Designing a nanobody against a bacterial cysteine methyltransferase

The target is a bacterial cysteine methyltransferase, possibly just one domain of it. The binder is a 112-residue nanobody, numbered sequentially along its chain rather than by an antibody scheme.

Target sequence: MTTRKEATAACLDFGLCYEDYPFHDVNWTVMRHNGTGKTFALIYEHRGNMCINLKLPPQKCAWLQQNYAQITPGYHMNKRHWVTVILDGTLPDEFIVSLIGESYDLTNK

Starting binder: EVQLVESGGGLVQAGGSLRLSCVASGIDISGSTAAWYRQPPGNERDWVATIWRSITVYADSVKGRFTVSRDNAKNTLYLQMNSLEPEDTATYYCWDASSDIWGQGTLVTVSS

In silico complex, binder last:
């Protein structure tokens, strides 16, 4: 998974959600829950890579950042609760999808 | 009202097996992302395994030895732990993403 199209499609497959472009900079695709409008993913290009920001438990955020070079503190987000996943093709798609699902469920009140 | 209760922990010799259970009440765990974490003595809580629908993912340290599964009829999450090593010694916690609720934990001690 390396492209905006792939990441957006993976998010949409969870259902009951939509892509939104709330910023003047259209580089930021924001994935939101229907009804509540809560954000569960942000997809953007940064320094030549597609990136996705996801909300996870703080314990998992810390653990992932220690164990994966491609996972860094959430860019422009609360860094205790959000990570940035660099979509450079080195992480398995199933692993990335599991993180999206975690964020989706965590933000779906 | 929403509760997760882990059980099945105990003392086991290296090379042995245990099956942990996490019984959920007040929520339907089948429709959610659920995970196992563990906290080794004196350390932070580490991610172990996640299940979402039919997708399972594992931390590298447990891959091939641990299997996460669930029984939707019993509203129960399982962790089958095989080929246990002393470094697997920890309190194991069940977590549900939709409720953001943790269980109280079950202690696993692996002796050499």
């Amino acid at each position: 998974m390396t492209t905006r199209k792939e990441a957006t499609a993976a998010c949409l497959d969870f259902g009951l959600c939509y892509e939104d472009y709330p910023f003047h900079d259209v580089n930021w695709t924001v994935m939101r829950h229907n009804g509540t409008g809560k954000t569960f993913a942000l997809i953007y290009e940064h320094r030549g890579n597609m990136c996705i920001n996801l909300k996870l438990p703080p314990q998992k955020c810390a653990w992932l950042q220690q164990n994966y070079a491609q996972i860094t503190p959430g860019y422009h987000m609360n860094k205790r609760h959000w990570v940035t996943v660099i979509l450079d093709g080195t992480l398995p798609d199933e692993f990335i999808v599991s993180l999206i699902g975690e964020s989706y469920d965590l933000t779906n009140k | 009202e929403v509760q997760l209760v882990e059980s099945g922990g105990g003392l086991v010799q290296a090379g042995g097996s245990l099956r942990l259970s996490c019984v959920a009440s007040g929520i339907d765990i089948s429709g959610s992302t659920a995970a196992w974490y563990r906290q080794p003595p004196g350390n932070e809580r580490d991610w172990v395994a996640t299940i979402w629908r039919s997708i399972t993912v594992y931390a590298d340290s447990v891959k091939g030895r641990f299997t996460v599964s669930r029984d939707n009829a019993k509203n129960t999450l399982y962790l089958q732990m095989n080929s246990l090593e002393p470094e697997d010694t920890a309190t194991y916690y069940c977590w549900d993403a939709s409720s953001d609720i943790w269980g109280q934990g079950t202690l696993v001690t692996v002796s050499s």

The site is mostly helical. On the target, it includes Phe14, the stretch from Pro57 to Trp63, and a helix running through Glu94, Phe95, Glu102 and Asp105. The binder meets it with all three CDR loops and several framework residues.

All structures here are computed, and every effect on binding is a judgment drawn from a predicted interface, not a measurement.

Should I expect Ala34Gln, in the binder's CDR1, to boost binding?

Result: Yes, a boost is predicted. Neither alanine nor glutamine keeps a steady contact with the target, so the contacts do not explain the gain. The mutant becomes the current lead.

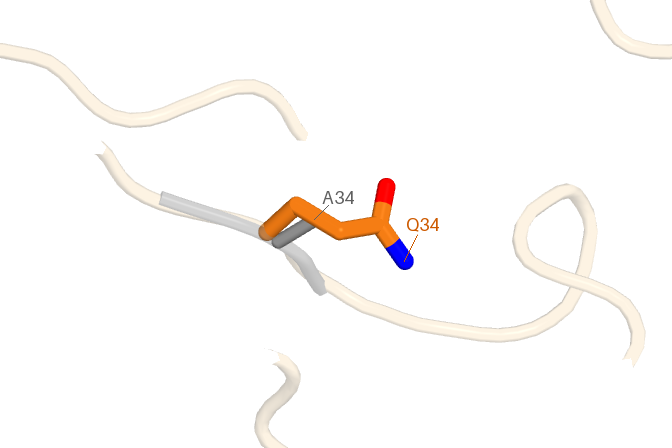
Ala34Gln, with the old side chain gray and the new one orange; target residues, blue in these close-ups, are too distant to appear here. Here and below, any dashes link polar atoms that lie close in one sampled model; the description keeps to bonds found in a majority of the models.

Is Ser32Asp, in CDR1, predicted to improve, impair or maintain binding?

Result: It is predicted to impair binding severely. The serine just grazes the target's Asp105, and with aspartate the binder has no reliable modelled placement. Repulsion between the two acids could contribute, though one substitution cannot separate charge from size.

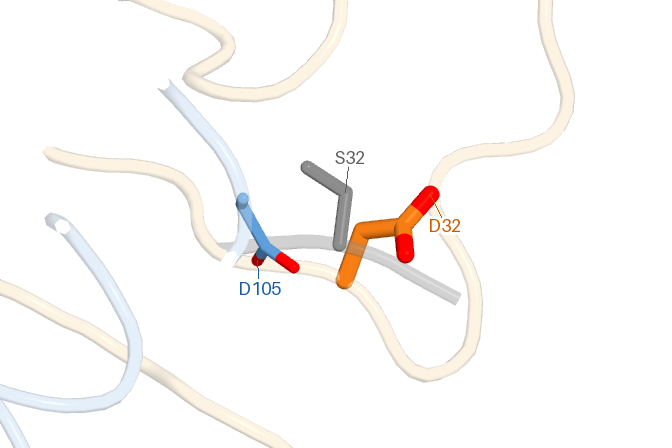
Ser32Asp beside the target's Asp105.

Does the Ser32Lys mutant bind less or more tightly than the current lead?

Result: Far less tightly, by prediction. Lysine could pair with the target's Asp105, yet only brushes it, as serine does. The binder's Thr33 gains a hydrogen bond to the backbone of target Gly101 and packing against Asp105, so the contacts do not account for the loss. Since both charges fare badly, size may matter more.

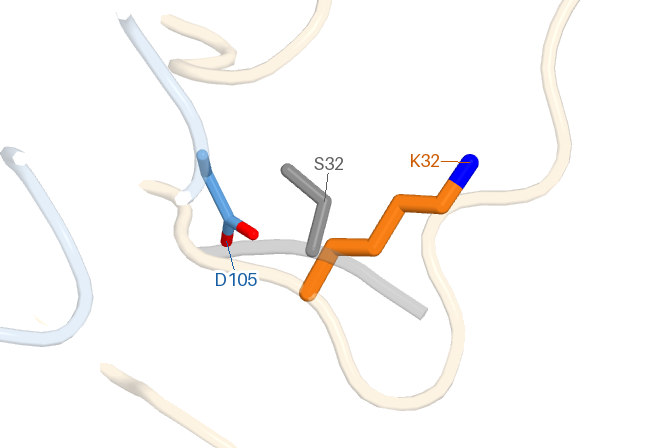
Ser32Lys beside the target's Asp105.

Where does Ser98Leu, in CDR3, land relative to the current lead?

Result: Below it in predicted binding. The binder's serine lightly touches the target's Asp105 and Lys109, while leucine rests against Asn108 instead. These polar neighbors may offer little reward for a purely hydrocarbon side chain.

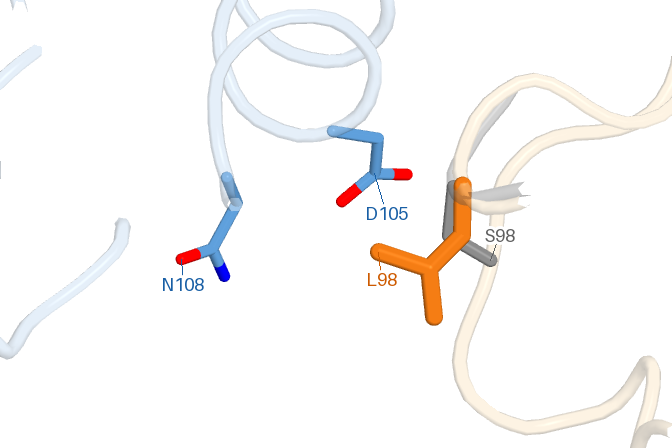
Ser98Leu with the target's Asp105 and Asn108.

What would you expect from Ser99Gly, the next position in CDR3?

Result: Stronger binding is expected. Serine makes a glancing contact with the target's Lys109, and glycine has no lasting contact at all. No new interaction explains the gain, though glycine's backbone freedom may help the loop settle. This mutant, which retains Ala34Gln, is now the current lead.

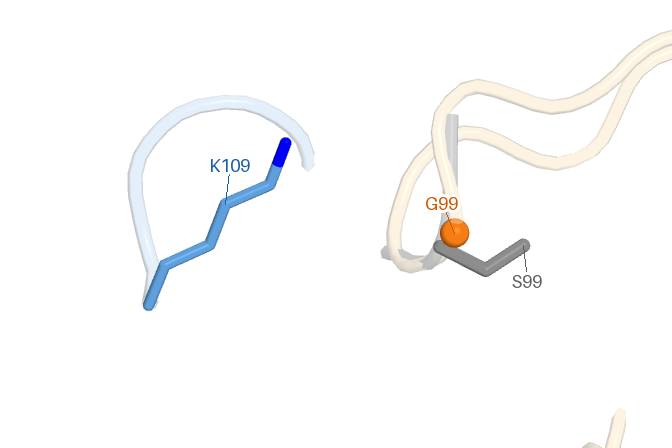
Ser99Gly near the target's Lys109.

If Ile55Ser is made in CDR2, does binding suffer?

Result: Yes, it is predicted to suffer badly. Isoleucine only skims the target's Glu94 and Val97, yet the serine mutant cannot be placed with confidence. A small polar group may fail to supply the nonpolar cover or loop support that isoleucine gives.

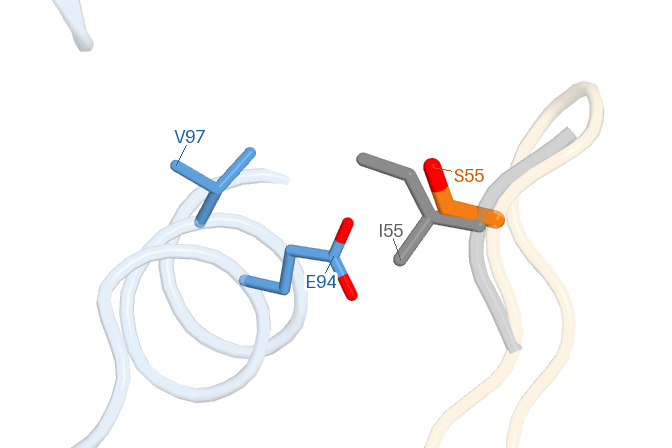
Ile55Ser laid onto the earlier design's pose, with the target's Glu94 and Val97.

Should I expect Ala97Asp, in CDR3, to strengthen binding?

Result: No, expect a steep decline. The binder's alanine sits against the target's Asp105, and the aspartate mutant finds no convincing binding position. Adding bulk and negative charge beside the target's acidic Asp105 and Glu102 is a plausible cause.

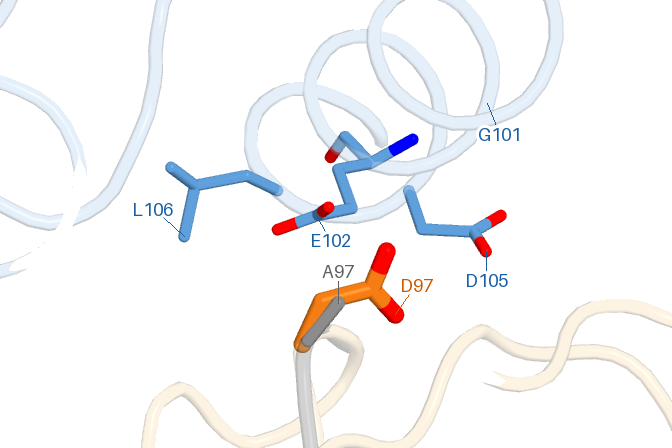
Ala97Asp laid onto the earlier design's pose, with the target's Gly101, Glu102, Asp105 and Leu106.

Is Ile55Phe, in CDR2, expected to improve, impair or maintain binding?

Result: It is expected to impair binding greatly. Isoleucine's light touch on the target's Glu94 and Val97 gives way to an uncertain placement of the whole binder. With both a small polar residue and a large aromatic one faring poorly, the position seems to need isoleucine's size and branched shape, beyond simple hydrophobicity.

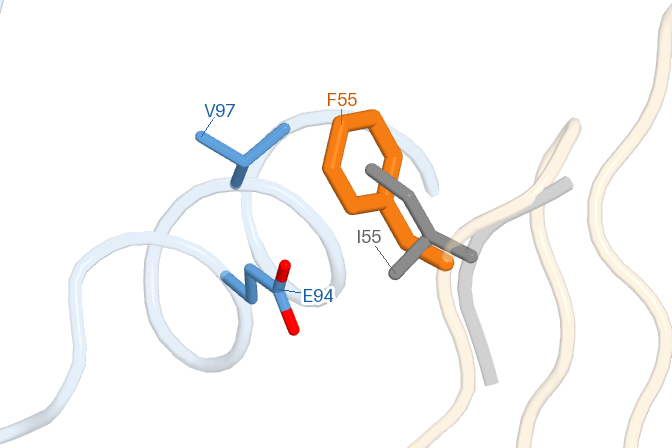
Ile55Phe with the target's Glu94 and Val97.

Does the CDR1 mutant Ser32Arg hold the target less or more tightly than the current lead?

Result: Much less tightly, as modelled. Arginine could in principle form a salt bridge with the target's Asp105, which serine merely grazes, but no dependable complex emerges. As with lysine, a complementary charge does not appear to make up for a longer side chain.

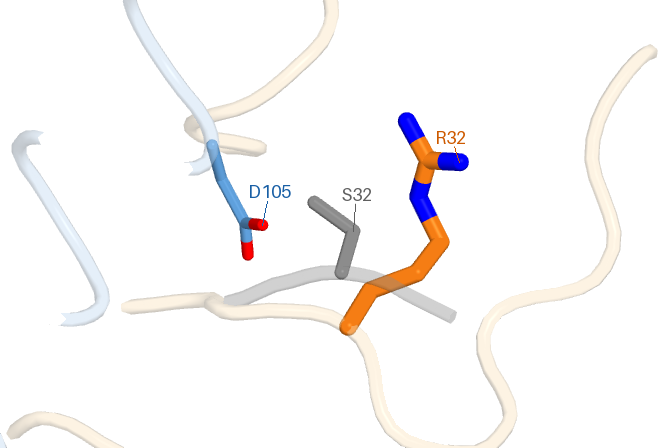
Ser32Arg beside the target's Asp105.

Where does Thr33Arg, also in CDR1, stand against the current lead?

Result: Far below it in predicted binding. Threonine lies against the target's Glu102 and hydrogen-bonds to Asp105 through both backbone and side chain. With arginine, the binder's position becomes unreliable. The acidic surroundings look inviting, but arginine removes the hydroxyl and is probably too long for such a close fit.

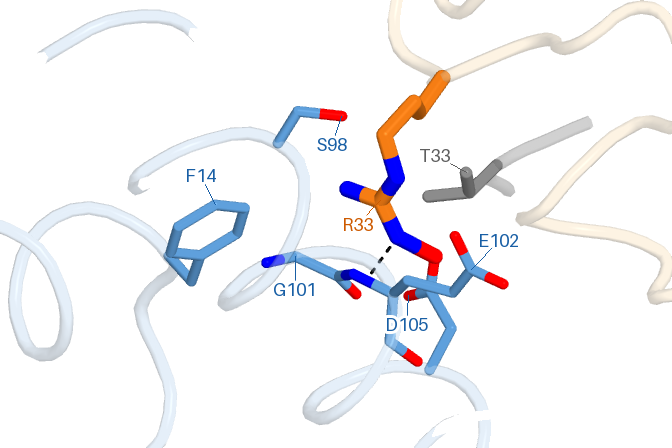
Thr33Arg with the target's Phe14, Ser98, Gly101, Glu102 and Asp105.

What would you expect if Thr50Val is applied to CDR2?

Result: Much weaker binding is predicted. Threonine hydrogen-bonds to the target's Lys60 and leans on Glu102, whereas the valine mutant has no trustworthy modelled position. Valine has nearly the same shape, with a methyl replacing the hydroxyl, which points to that hydroxyl as important between these charged residues.

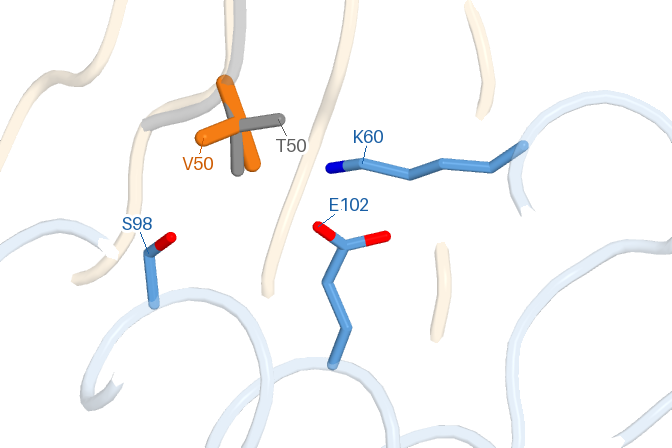
Thr50Val laid onto the earlier design's pose, with the target's Lys60, Ser98 and Glu102.

Does binding suffer if Gly31Ser is made in CDR1?

Result: No, it is expected to hold about steady. Both residues make only marginal contact with the target's Asp105, so the small added side chain seems to be tolerated without contributing. The current lead keeps its glycine.

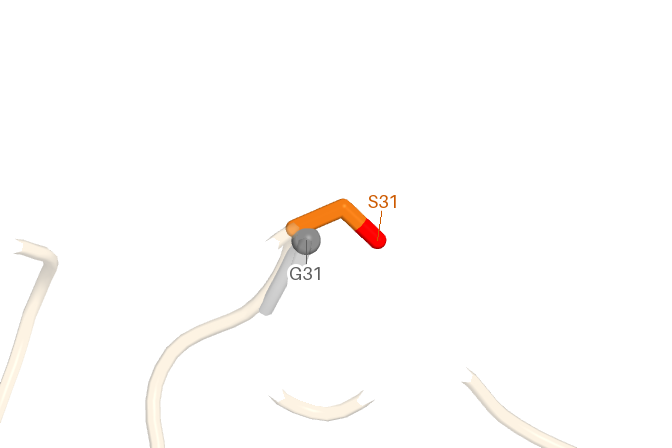
Gly31Ser, with no target residue near enough to be drawn.

Should I expect a boost in binding from Ser32Leu in CDR1?

Result: No, a sharp drop is predicted. Serine's faint contact with the target's Asp105 is replaced by a complex that cannot be modelled confidently. Acidic, basic and hydrophobic replacements all fare badly here. Each is larger than serine and lacks its hydroxyl, suggesting tight space or a role in shaping the loop.

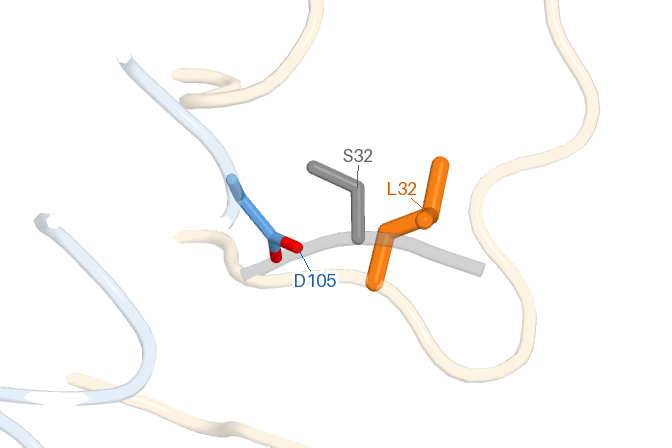
Ser32Leu beside the target's Asp105.

Is Trp52Leu, in CDR2, predicted to improve, impair or maintain binding?

Result: It is predicted to improve binding by a wide margin. Tryptophan packs against the target's Phe14 and Val97. Leucine keeps Phe14 and trades Val97 for the target's Ser98 and Gly101. The binder's Arg53 also gains packing on Phe14 and a hydrogen bond to its backbone, and the binder's Ile55 settles against Glu94. The smaller hydrophobic side chain apparently lets the loop sit closer to the target. The mutant becomes the current lead, carrying Ala34Gln and Ser99Gly with it.

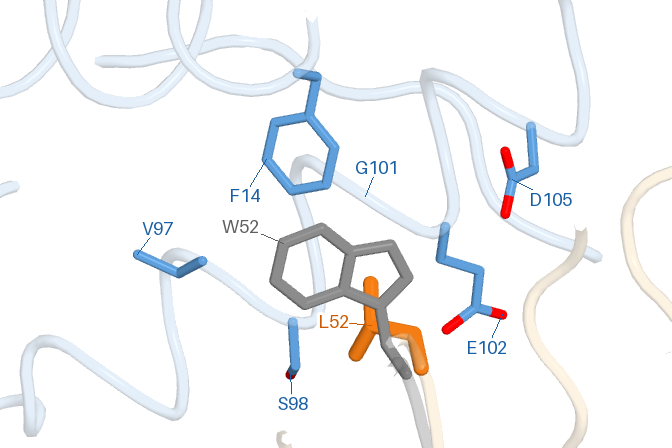
Trp52Leu with the target's Phe14, Val97, Ser98, Gly101, Glu102 and Asp105.

Does the CDR3 mutant Ser98Tyr bind less or more tightly than the current lead?

Result: About equally, by prediction. The binder's serine skims the target's Asp105 and Lys109, while tyrosine makes a backbone hydrogen bond to Lys109 with no clear net benefit. Bulk alone therefore seems not to explain leucine's decline here. A polar group may help, although leucine was tried on an earlier lead. Serine stays.

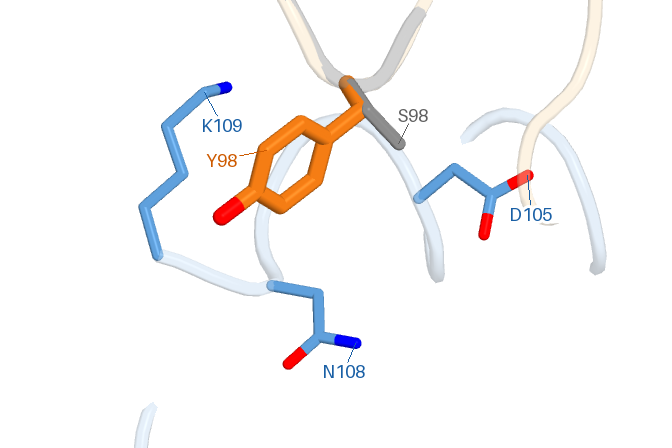
Ser98Tyr with the target's Asp105, Asn108 and Lys109.

Where does Arg53Pro, in CDR2, fall relative to the current lead?

Result: Far below it in computed binding. Arginine rests on the target's Phe14 and hydrogen-bonds to its backbone, while the proline mutant has no well-defined placement. Proline cannot donate a hydrogen bond and also constrains the loop, and either could underlie the loss.

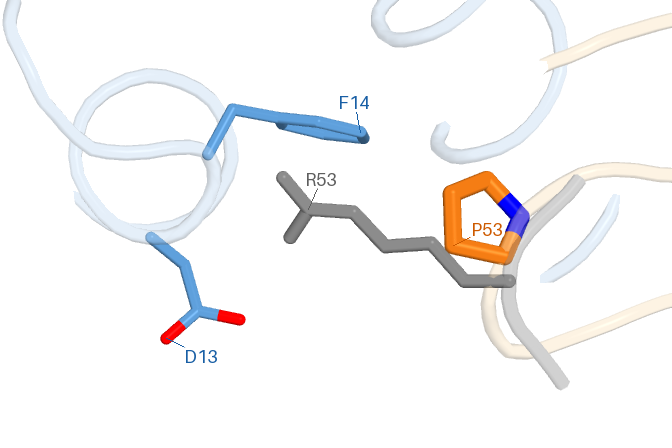
Arg53Pro laid onto the earlier design's pose, with the target's Asp13 and Phe14.

The best design overall combines Ala34Gln, Trp52Leu and Ser99Gly. Its interface is modelled with confidence, and its predicted binding is far better than that of the starting binder.

Final binder: EVQLVESGGGLVQAGGSLRLSCVASGIDISGSTQAWYRQPPGNERDWVATILRSITVYADSVKGRFTVSRDNAKNTLYLQMNSLEPEDTATYYCWDASGDIWGQGTLVTVSS

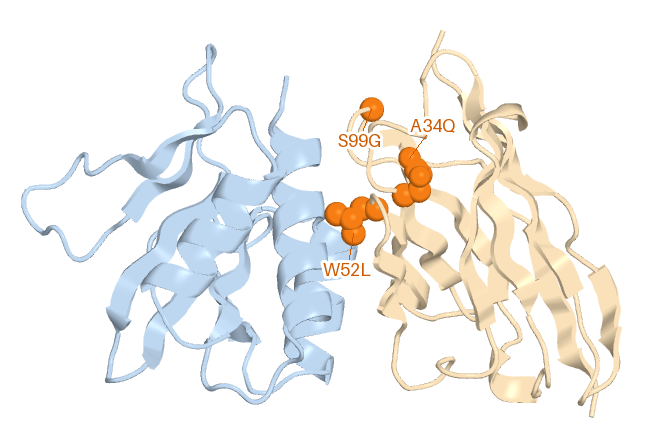
The final complex, with the target pale blue, the binder pale orange and the side chains that differ from the start as orange spheres.

What does this target want from a binder?

The predictions favor a close fit along the target's helix, secured by small polar residues. The binder's Thr33 supplies hydrogen bonds to target Asp105, and its Thr50 offers a hydroxyl to target Lys60. In CDR2, they favor a medium-sized hydrophobic residue, leucine, at position 52, arginine at 53 against the target's Phe14, and isoleucine at 55 against the target's Glu94 and Val97. Small residues are preferred at binder positions 32 and 97, beside target Asp105. Binder Gln34 and Gly99 also help, apparently indirectly.

The binder's Tyr37, Arg45, Asp46, Trp47, Val57, Ala59, Trp95, Asp100 and Trp102 provide further packing, much of it around the target's Gln59, Lys60, Trp63 and Phe95. None is mutated here, so their preferences remain open.

In the binder, the predictions argue against enlarging Ser32 or Thr33, even with a complementary charge, and against removing Thr50's hydroxyl. They also disfavor proline at 53, serine or phenylalanine at 55, aspartate at 97 and leucine at 98. A light contact is no sign that a position is free to change: Gly31 accepts serine, but Ser32 and Ile55 tolerate none of the replacements tried.